# Side-chain changes in a minibinder against a family 2 glycosyl transferase

The target was a family 2 glycosyl transferase from Enterobacteriaceae.

Target sequence: MCNTVVDVILAAHNGEKYIKEQIESILGQTHSALKLIVTDDGSKDSTVDIVKSIAAIDTRVSLHICPDSTGVVSNFNYGLQFSNADYIFFSDQDDVWEDTKIELMLSKMRETEMVNGAVAPCLGFSNLHVVDEHLQTIHSDFYRFSQLAPENNLNINYLLWRSSVYGCTTVMNRVLFNCAGKVPARIAMHDHWYAFQAALHGKIFYVPQTLIRYRQHSANVVGAHQRGLLARIKRFRKTLDGIKRSVVSARLMYLMYHHKDENSPLSLTEKLSFLKNNILPYYKERLAYNMIFSILWLTHG

Starting binder sequence: MKSKKEREKEERLEEIYEEYKEIFEEFMEEMFELEEKKDDVDDEDDDEEEREELEEEEEDLEDEYIERLKKLFKKLDKVMD

Computed backbone of the complex, before any changes:
């Protein structure tokens, strides 16, 4: 109902251009009973001054300077220390939330979280409306244009190694955070961690509405001259490093799922069975990624 | 200490792994050749029909690759019995 307090954790770093608009979209929600916990990762622009000005006139906003952040996951982990509400949302600094996002997500959460008379760990996520820097539509349905099936995120067999849950679209309940804890250092992404934990211990739900205008920046302009052999090698190496990190994360989740020591080796039987049962059913979704992931999975010691 | 059945199972698992690598390598060769054709079309003043034919060929190659993997992993079911 409308008096339930929620926490919104907003990670900020050099966000002066868009952070005021994003904060205003959060404070203007139809569900007004919220705390906005802004954690700044050492901004050098006017981000901190902007947040302070808003906090001075709206007591729902607090600012916390992250003392030693090494990235977005570390920043969100820091902000979670100040969270005590029964429901938690994550926010990026450069989006625009639709006015009813909290209300709709919270309503669905309350329907879903009750299992056998008790609150189960629960996470929900929604679709995205992709926009440019000026809020003009690029893609009105993120999952459709990305050729990603959001319903795959409801299955632990997928979540053990893949996720298309975007943190800025999520709500989780306190019970989920209490059982999952902070994101471990070896886990690459916070949204994947909490989705995995929700699938493992409780429930996940999908809201098909696009409740966020998700801003895409045009900062990565690669001209035709950057498509040469050297640029392709550089992009391949960066992609490979990212997939290697994802394989490490999946190995850890696999070992946790099977109640094995985090340093246990995987047998060829385990590696092939995982490929058959967890990877192959979803193989066509991002085929090139899955092919490389599979080779790295099979060859990882 | 491994029984005869355990050694035979391990040998069949390794055969499945080797066949997976062969299927992967063959597919990568075909996709690499297709990417070269697509680069040539993008560099030339070609019509849209040729572009669409190459994209259809790409999808057909991807579907064939997936089917080969499905057939291969049926062998895994028999080994795990």
């Amino acid at each position: 109902m409308c008096n339930t307090v929620v926490d919104v954790i907003l990670a900020a770093h050099n966000g002066e251009k868009y952070i005021k608009e994003q904060i205003e979209s959060i404070l203007g929600q139809t569900h007004s009973a919220l705390k906005l916990i802004v954690t700044d990762d050492g901004s050098k622009d006017s981000t901190v001054d902007i947040v302070k000005s808003i906090a001075a006139i709206d007591t729902r906003v607090s600012l916390h300077i992250c003392p030693d952040s090494t990235g977005v996951v570390s920043n969100f982990n820091y902000g979670l220390q100040f969270s005590n509400a029964d429901y938690i949302f994550f926010s990026d600094q450069d989006d625009v939330w639709e006015d009813t996002k909290i209300e709709l997500m919270l309503s669905k959460m309350r329907e879903t979280e009750m299992v056998n008379g008790a609150v189960a760990p629960c996470l929900g996520f929604s679709n995205l409306h992709v926009v440019d820097e000026h809020l003009q539509t690029i893609h009105s349905d993120f999952y459709r244009f990305s050729q990603l099936a959001p319903e795959n995120n409801l299955n632990i067999n997928y979540l053990l190694w893949r996720s298309s849950v975007y943190g800025c679209t999520t709500v989780m309940n306190r019970v989920l955070f209490n059982c999952a804890g902070k994101v471990p250092a070896r886990i690459a992404m916070h949204d994947h961690w909490y989705a995995f934990q929700a699938a493992l211990h409780g429930k996940i739900f999908y809201v098909p509405q696009t409740l966020i205008r998700y801003r895409q920046h045009s900062a990565n302009v690669v001209g035709a001259h950057q498509r040469g052999l050297l640029a392709r090698i550089k992009r391949f190496r960066k992609t490979l490093d990212g997939i290697k990190r994802s394989v490490v994360s999946a190995r850890l989740m696999y070992l946790m799922y099977h109640h094995k020591d985090e340093n246990s080796p995987l047998s060829l039987t385990e590696k092939l069975s995982f490929l058959k049962n967890n990877i192959l059913p979803y193989y066509k979704e991002r085929l090139a990624y899955n092919m490389i992931f599979s080779i790295l999975w099979l060859t990882h010691g | 200490m491994k029984s005869k059945k355990e050694r035979e199972k391990e040998e069949r698992l390794e055969e499945i792994y080797e066949e997976y690598k062969e299927i992967f390598e063959e597919f990568m060769e075909e996709m690499f050749e297709l990417e070269e054709k697509k680069d040539d079309v993008d560099d030339e003043d070609d019509d849209e029909e040729e572009r669409e034919e190459l994209e259809e060929e790409e999808e057909d190659l991807e579907d064939e690759y997936i089917e080969r993997l499905k057939k291969l992993f049926k062998k895994l079911d028999k080994v795990m019995d």

All structures and outcomes below were computed predictions, and no affinity was measured.

## 1. Y20V and M80Q

Binder Y20, on helix 1, packed against target L275, I295 and L298 and hydrogen-bonded to Y283, while binder M80, on helix 2, touched target T269. Our calculations indicated that Y20V with M80Q disfavored complex formation. The pose shifted, with V20 reaching only target L298 and Q80 hydrogen-bonding to target S273. Valine may have underfilled the hydrophobic patch, although neither change was tested alone. The starting design remained the baseline.

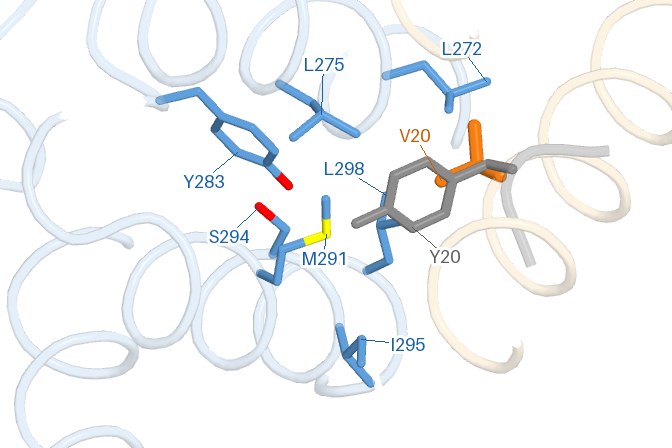
Y20V near target L275, Y283, I295 and L298, with the old side chain gray, the new one orange and target residues blue. In every panel, a dashed line is a polar contact in that particular model; a bond that most other predictions lack is treated as absent in the text.

## 2. F27Y

Binder F27, on helix 1, contacted only target M291. F27Y was predicted to improve binding and entered the baseline. Y27 lay against target L287, A288 and M291, and binder Y20 gained contacts with target M291 and S294. Tyrosine probably suited this site by preserving aromatic packing while adding a polar tip.

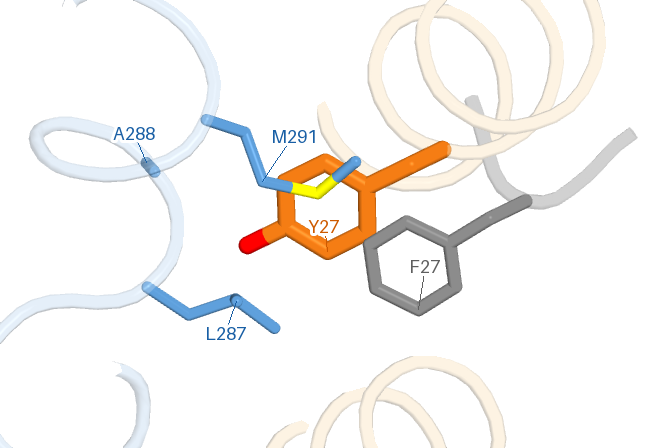
F27Y with target L287, A288 and M291.

## 3. F24R and Y27I

On binder helix 1, F24 met target M291, I292 and I295, and Y27 met target L287, A288 and M291. The F24R/Y27I variant's predicted affinity decreased sharply. R24 retained only target I295, and I27 merely grazed target M291. Placing a charge against hydrocarbon and shortening the neighboring side chain could both have contributed.

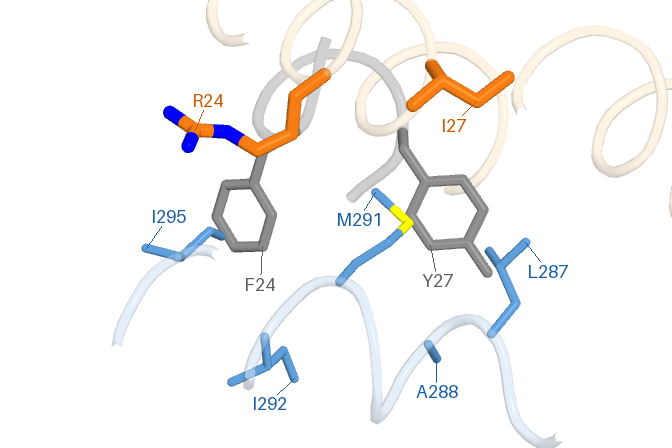
F24R and Y27I with target L287, A288, M291, I292 and I295.

## 4. Y27R and F73Y

Binder Y27 covered target L287, A288 and M291, while binder F73, on helix 2, contacted target L275, K276 and L280. Our calculations indicated that Y27R with F73Y strongly disfavored complex formation. R27 kept only target M291, whereas Y73 kept the same partners. Lost ring packing at position 27, the cost of burying a hydroxyl at 73, or both may have been responsible.

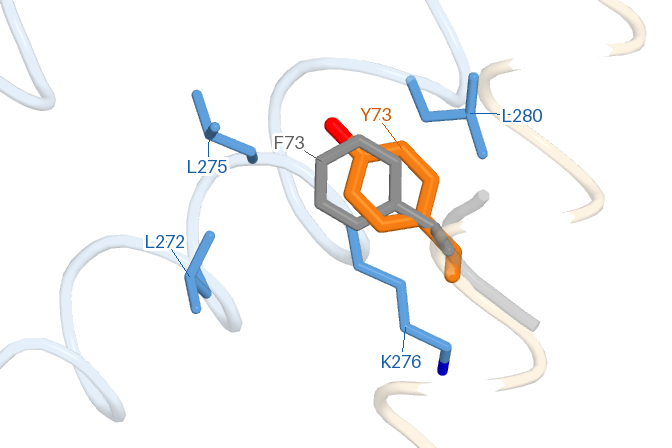
F73Y with target L272, L275, K276 and L280.

## 5. L69Q and L76F

On binder helix 2, L69 touched target L280, Y283 and M291, and L76 touched target L272 and K276. Together, L69Q and L76F were predicted to improve binding, and both joined F27Y in the baseline. Q69 retained only target M291, while F76 added target S273. The broader ring may have covered the target helix better, but the gain could not be assigned to either change.

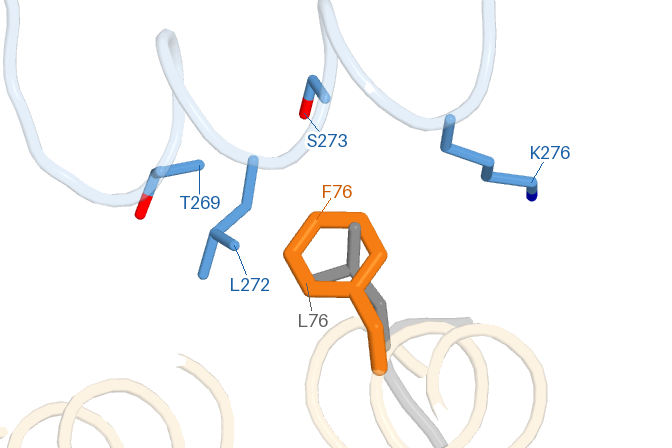
L76F with target T269, L272, S273 and K276.

## 6. Y17E and M31W

On binder helix 1, Y17 rested on target L268, L298 and T299, while binder M31 had no persistent partner. The Y17E/M31W variant's predicted affinity was essentially maintained, and neither change was kept. E17 touched only target L268, and W31 reached target A288. The two effects could have been small or could have cancelled.

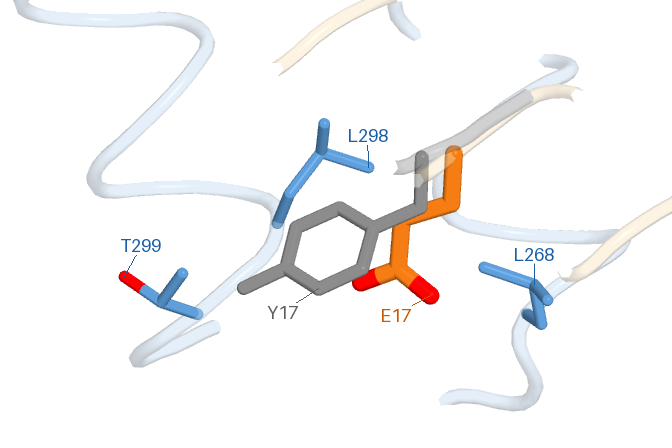
Y17E with target L268, L298 and T299.

## 7. K37R

Binder K37, on helix 1, made no lasting contact with the target. Our calculations indicated that K37R was roughly neutral toward complex formation, so the baseline stood. Arginine found no partner either, consistent with a charge-preserving change outside the interface.

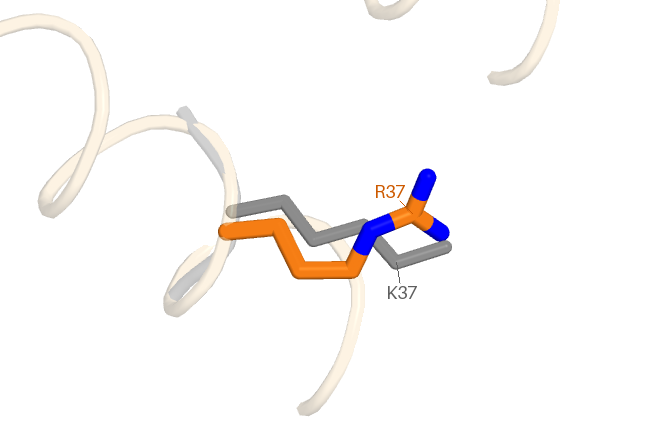
K37R, with no target residue near enough to be drawn.

## 8. Y20E and F32Y

Binder Y20 now contacted target L275, S294, I295 and L298, and F32, further along helix 1, formed a backbone hydrogen bond with target R232. Y20E with F32Y was predicted to weaken binding. E20 kept only target L298, and Y32 scarcely reached target R232. A carboxylate probably suited this largely nonpolar patch poorly, although F32Y may also have contributed.

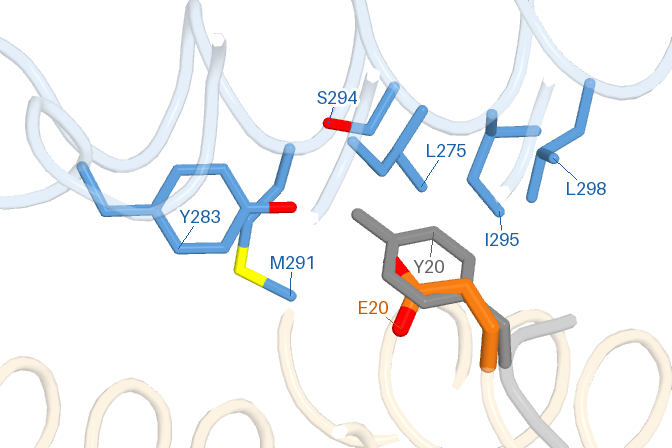
Y20E with target L275, S294, I295 and L298.

## 9. E36Y

Binder E36, on helix 1, formed a salt bridge with target R232. The E36Y variant's computed affinity was about the same, and the change was not adopted. Y36 lay against the same arginine, so ring packing may have compensated for the ion pair, or neither mattered much.

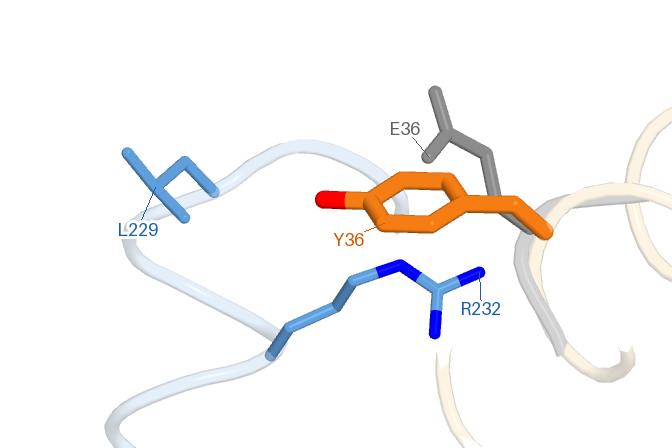
E36Y with target L229 and R232.

## 10. Y17E

Binder Y17, which touched target L268, L298 and T299, was changed alone in this trial. Our calculations indicated that Y17E was approximately neutral toward complex formation, and the baseline kept tyrosine. E17 retained only target L268, while binder Y20 gained a hydrogen bond to target Y283. The ring at position 17 thus appeared dispensable despite its contacts.

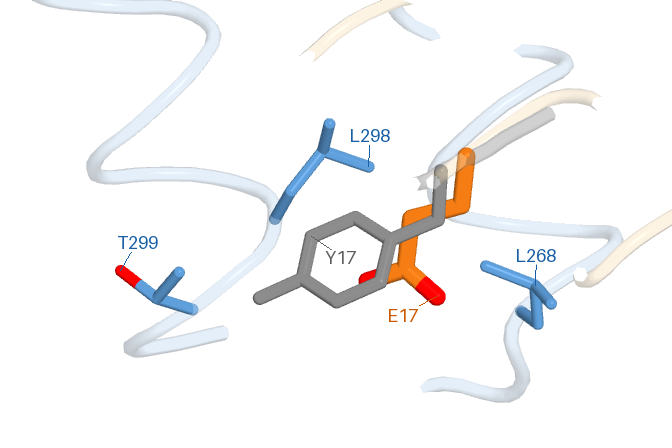
Y17E beside target L268, L298 and T299.

## 11. D43E

Binder D43, on helix 1, made a salt bridge with target R227. D43E was predicted to have little effect on binding and was not retained. The longer side chain touched that arginine without the ion pair, suggesting that the bridge contributed little.

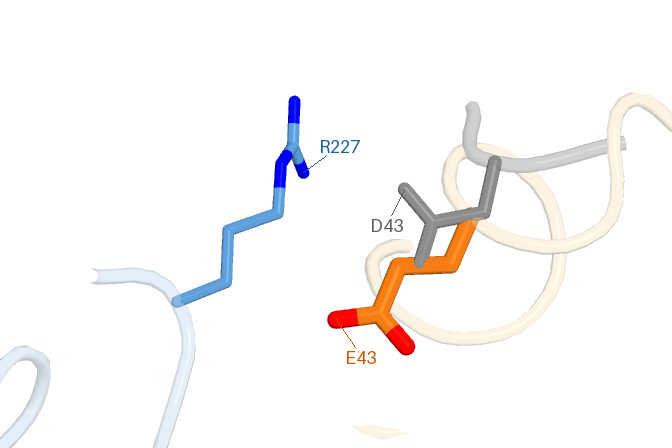
D43E with target R227.

## 12. E30K and E62D

Binder E30, on helix 1, lacked a stable partner, and E62, on helix 2, leaned on target L287. The E30K/E62D variant's predicted affinity was broadly maintained, leaving the baseline unchanged. K30 remained unengaged, and D62 still reached target L287, which probably explained the tolerance. The hydrogen bond from binder Y27 to the backbone of target A288 disappeared without evident cost.

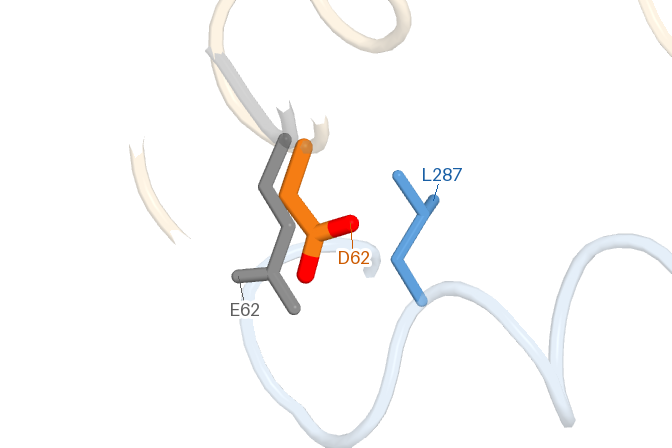
E62D with target L287.

## 13. F24V and D77W

Binder F24 sat against target M291, I292 and I295, and binder D77, on helix 2, formed a salt bridge with target K276. Our calculations indicated that F24V with D77W strongly disfavored complex formation. The variant could not be placed reliably on the target, so its contacts offered no explanation. Removing a central ring and replacing an ion pair with a bulky indole were both plausible causes.

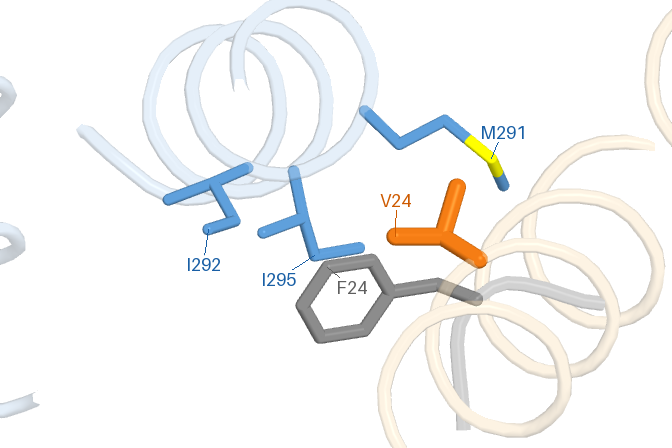
F24V, laid onto the baseline pose, with target M291, I292 and I295.

## 14. Y17L and F73D

Binder Y17 contacted target L268, L298 and T299, and binder F73 lay among target L272, L275, K276 and L280. Y17L with F73D was predicted to weaken binding greatly. L17 lost target T299, D73 lost target L272 and L275, and binder Y20 lost target S294 and I295. The tolerance of Y17E suggested that a short, charged side chain among leucines was the larger problem, although F73D was not isolated.

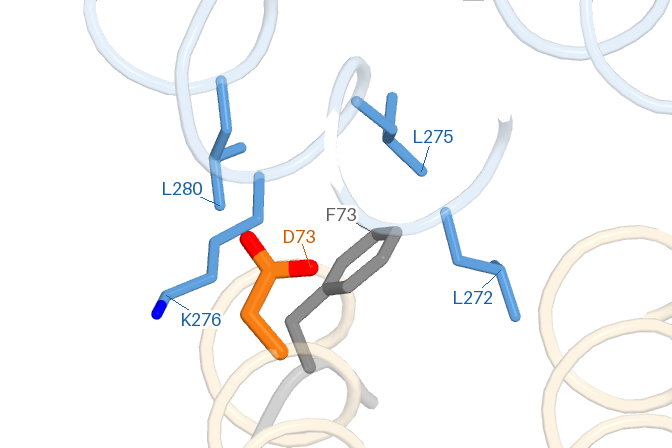
F73D with target L272, L275, K276 and L280.

## 15. I66M and F73T

On binder helix 2, I66 touched target Y283 and L287, and F73 occupied the leucine-rich patch beside target K276. The I66M/F73T variant's predicted affinity fell steeply. M66 kept only target Y283, while T73 lost target L272 and L275, as aspartate had. Because threonine is uncharged, this suggested that lost hydrophobic bulk mattered, though I66M may have shared responsibility.

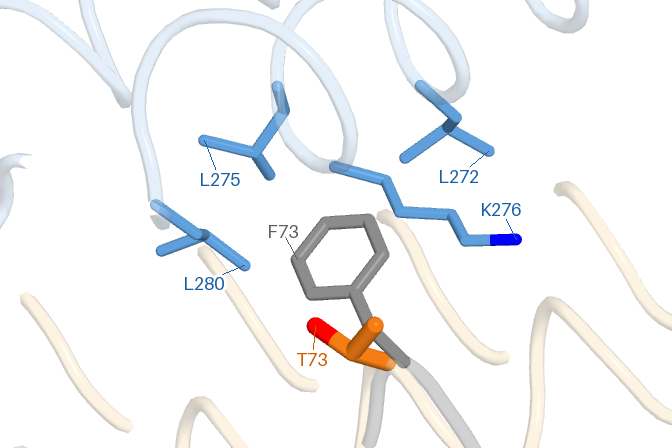
F73T with target L272, L275, K276 and L280.

## 16. M31W

Binder M31, on helix 1, had no consistent target contact. Our calculations indicated that M31W alone was about neutral toward complex formation, and it was not carried forward. W31 touched target A288, whose small side chain presumably offered the indole little surface to bury.

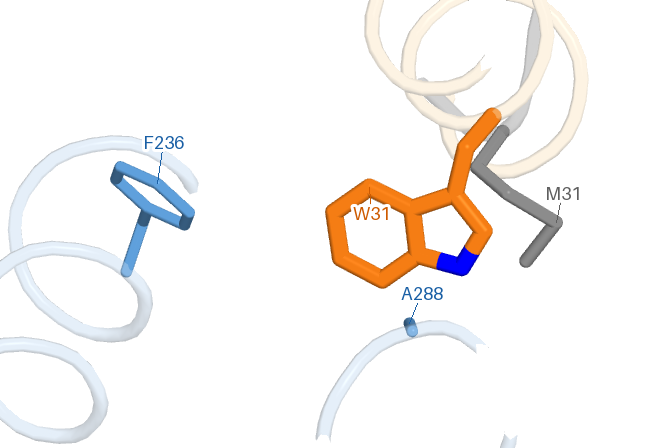
M31W with target F236 and A288.

## Final design

The best design carried F27Y, L69Q and L76F. Its predicted binding was far better than that of the starting design, and its interface was modelled with confidence.

Final binder sequence: MKSKKEREKEERLEEIYEEYKEIFEEYMEEMFELEEKKDDVDDEDDDEEEREELEEEEEDLEDEYIERQKKLFKKFDKVMD

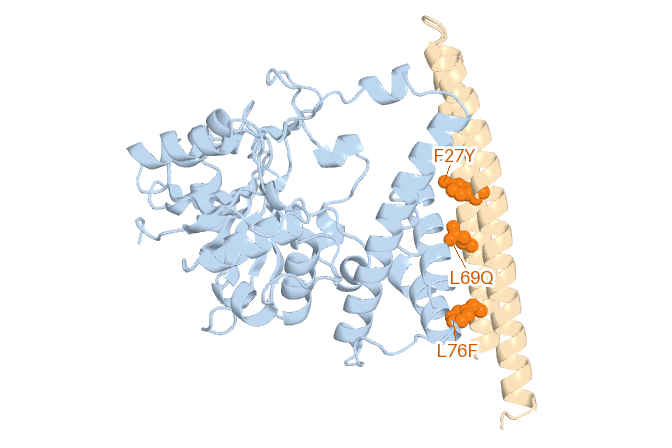
The final complex, with the target pale blue, the binder pale orange and side chains differing from the start as orange spheres.

## What the predictions favored

The predictions favored aromatic side chains on both binder helices, laid against the target's hydrophobic helical surface. On helix 1, these were Y20 against target L275, I295 and L298; F24 against target M291, I292 and I295; and Y27 against target L287, A288 and M291. Tyrosine at 27 was the only improvement traced to a single change. On helix 2, they favored F73 among the target's leucines, and F76 against target L272, S273 and K276 in combination with binder Q69.

Smaller or charged side chains at binder positions 20, 24, 27 and 73 appeared best avoided. Every variant containing one had weaker predicted binding, although each also carried a second change. The changes tried at binder positions 17, 30, 31, 36, 37, 43 and 62 made little predicted difference, suggesting that central aromatic packing mattered more than the outlying salt bridges to target R227 and R232.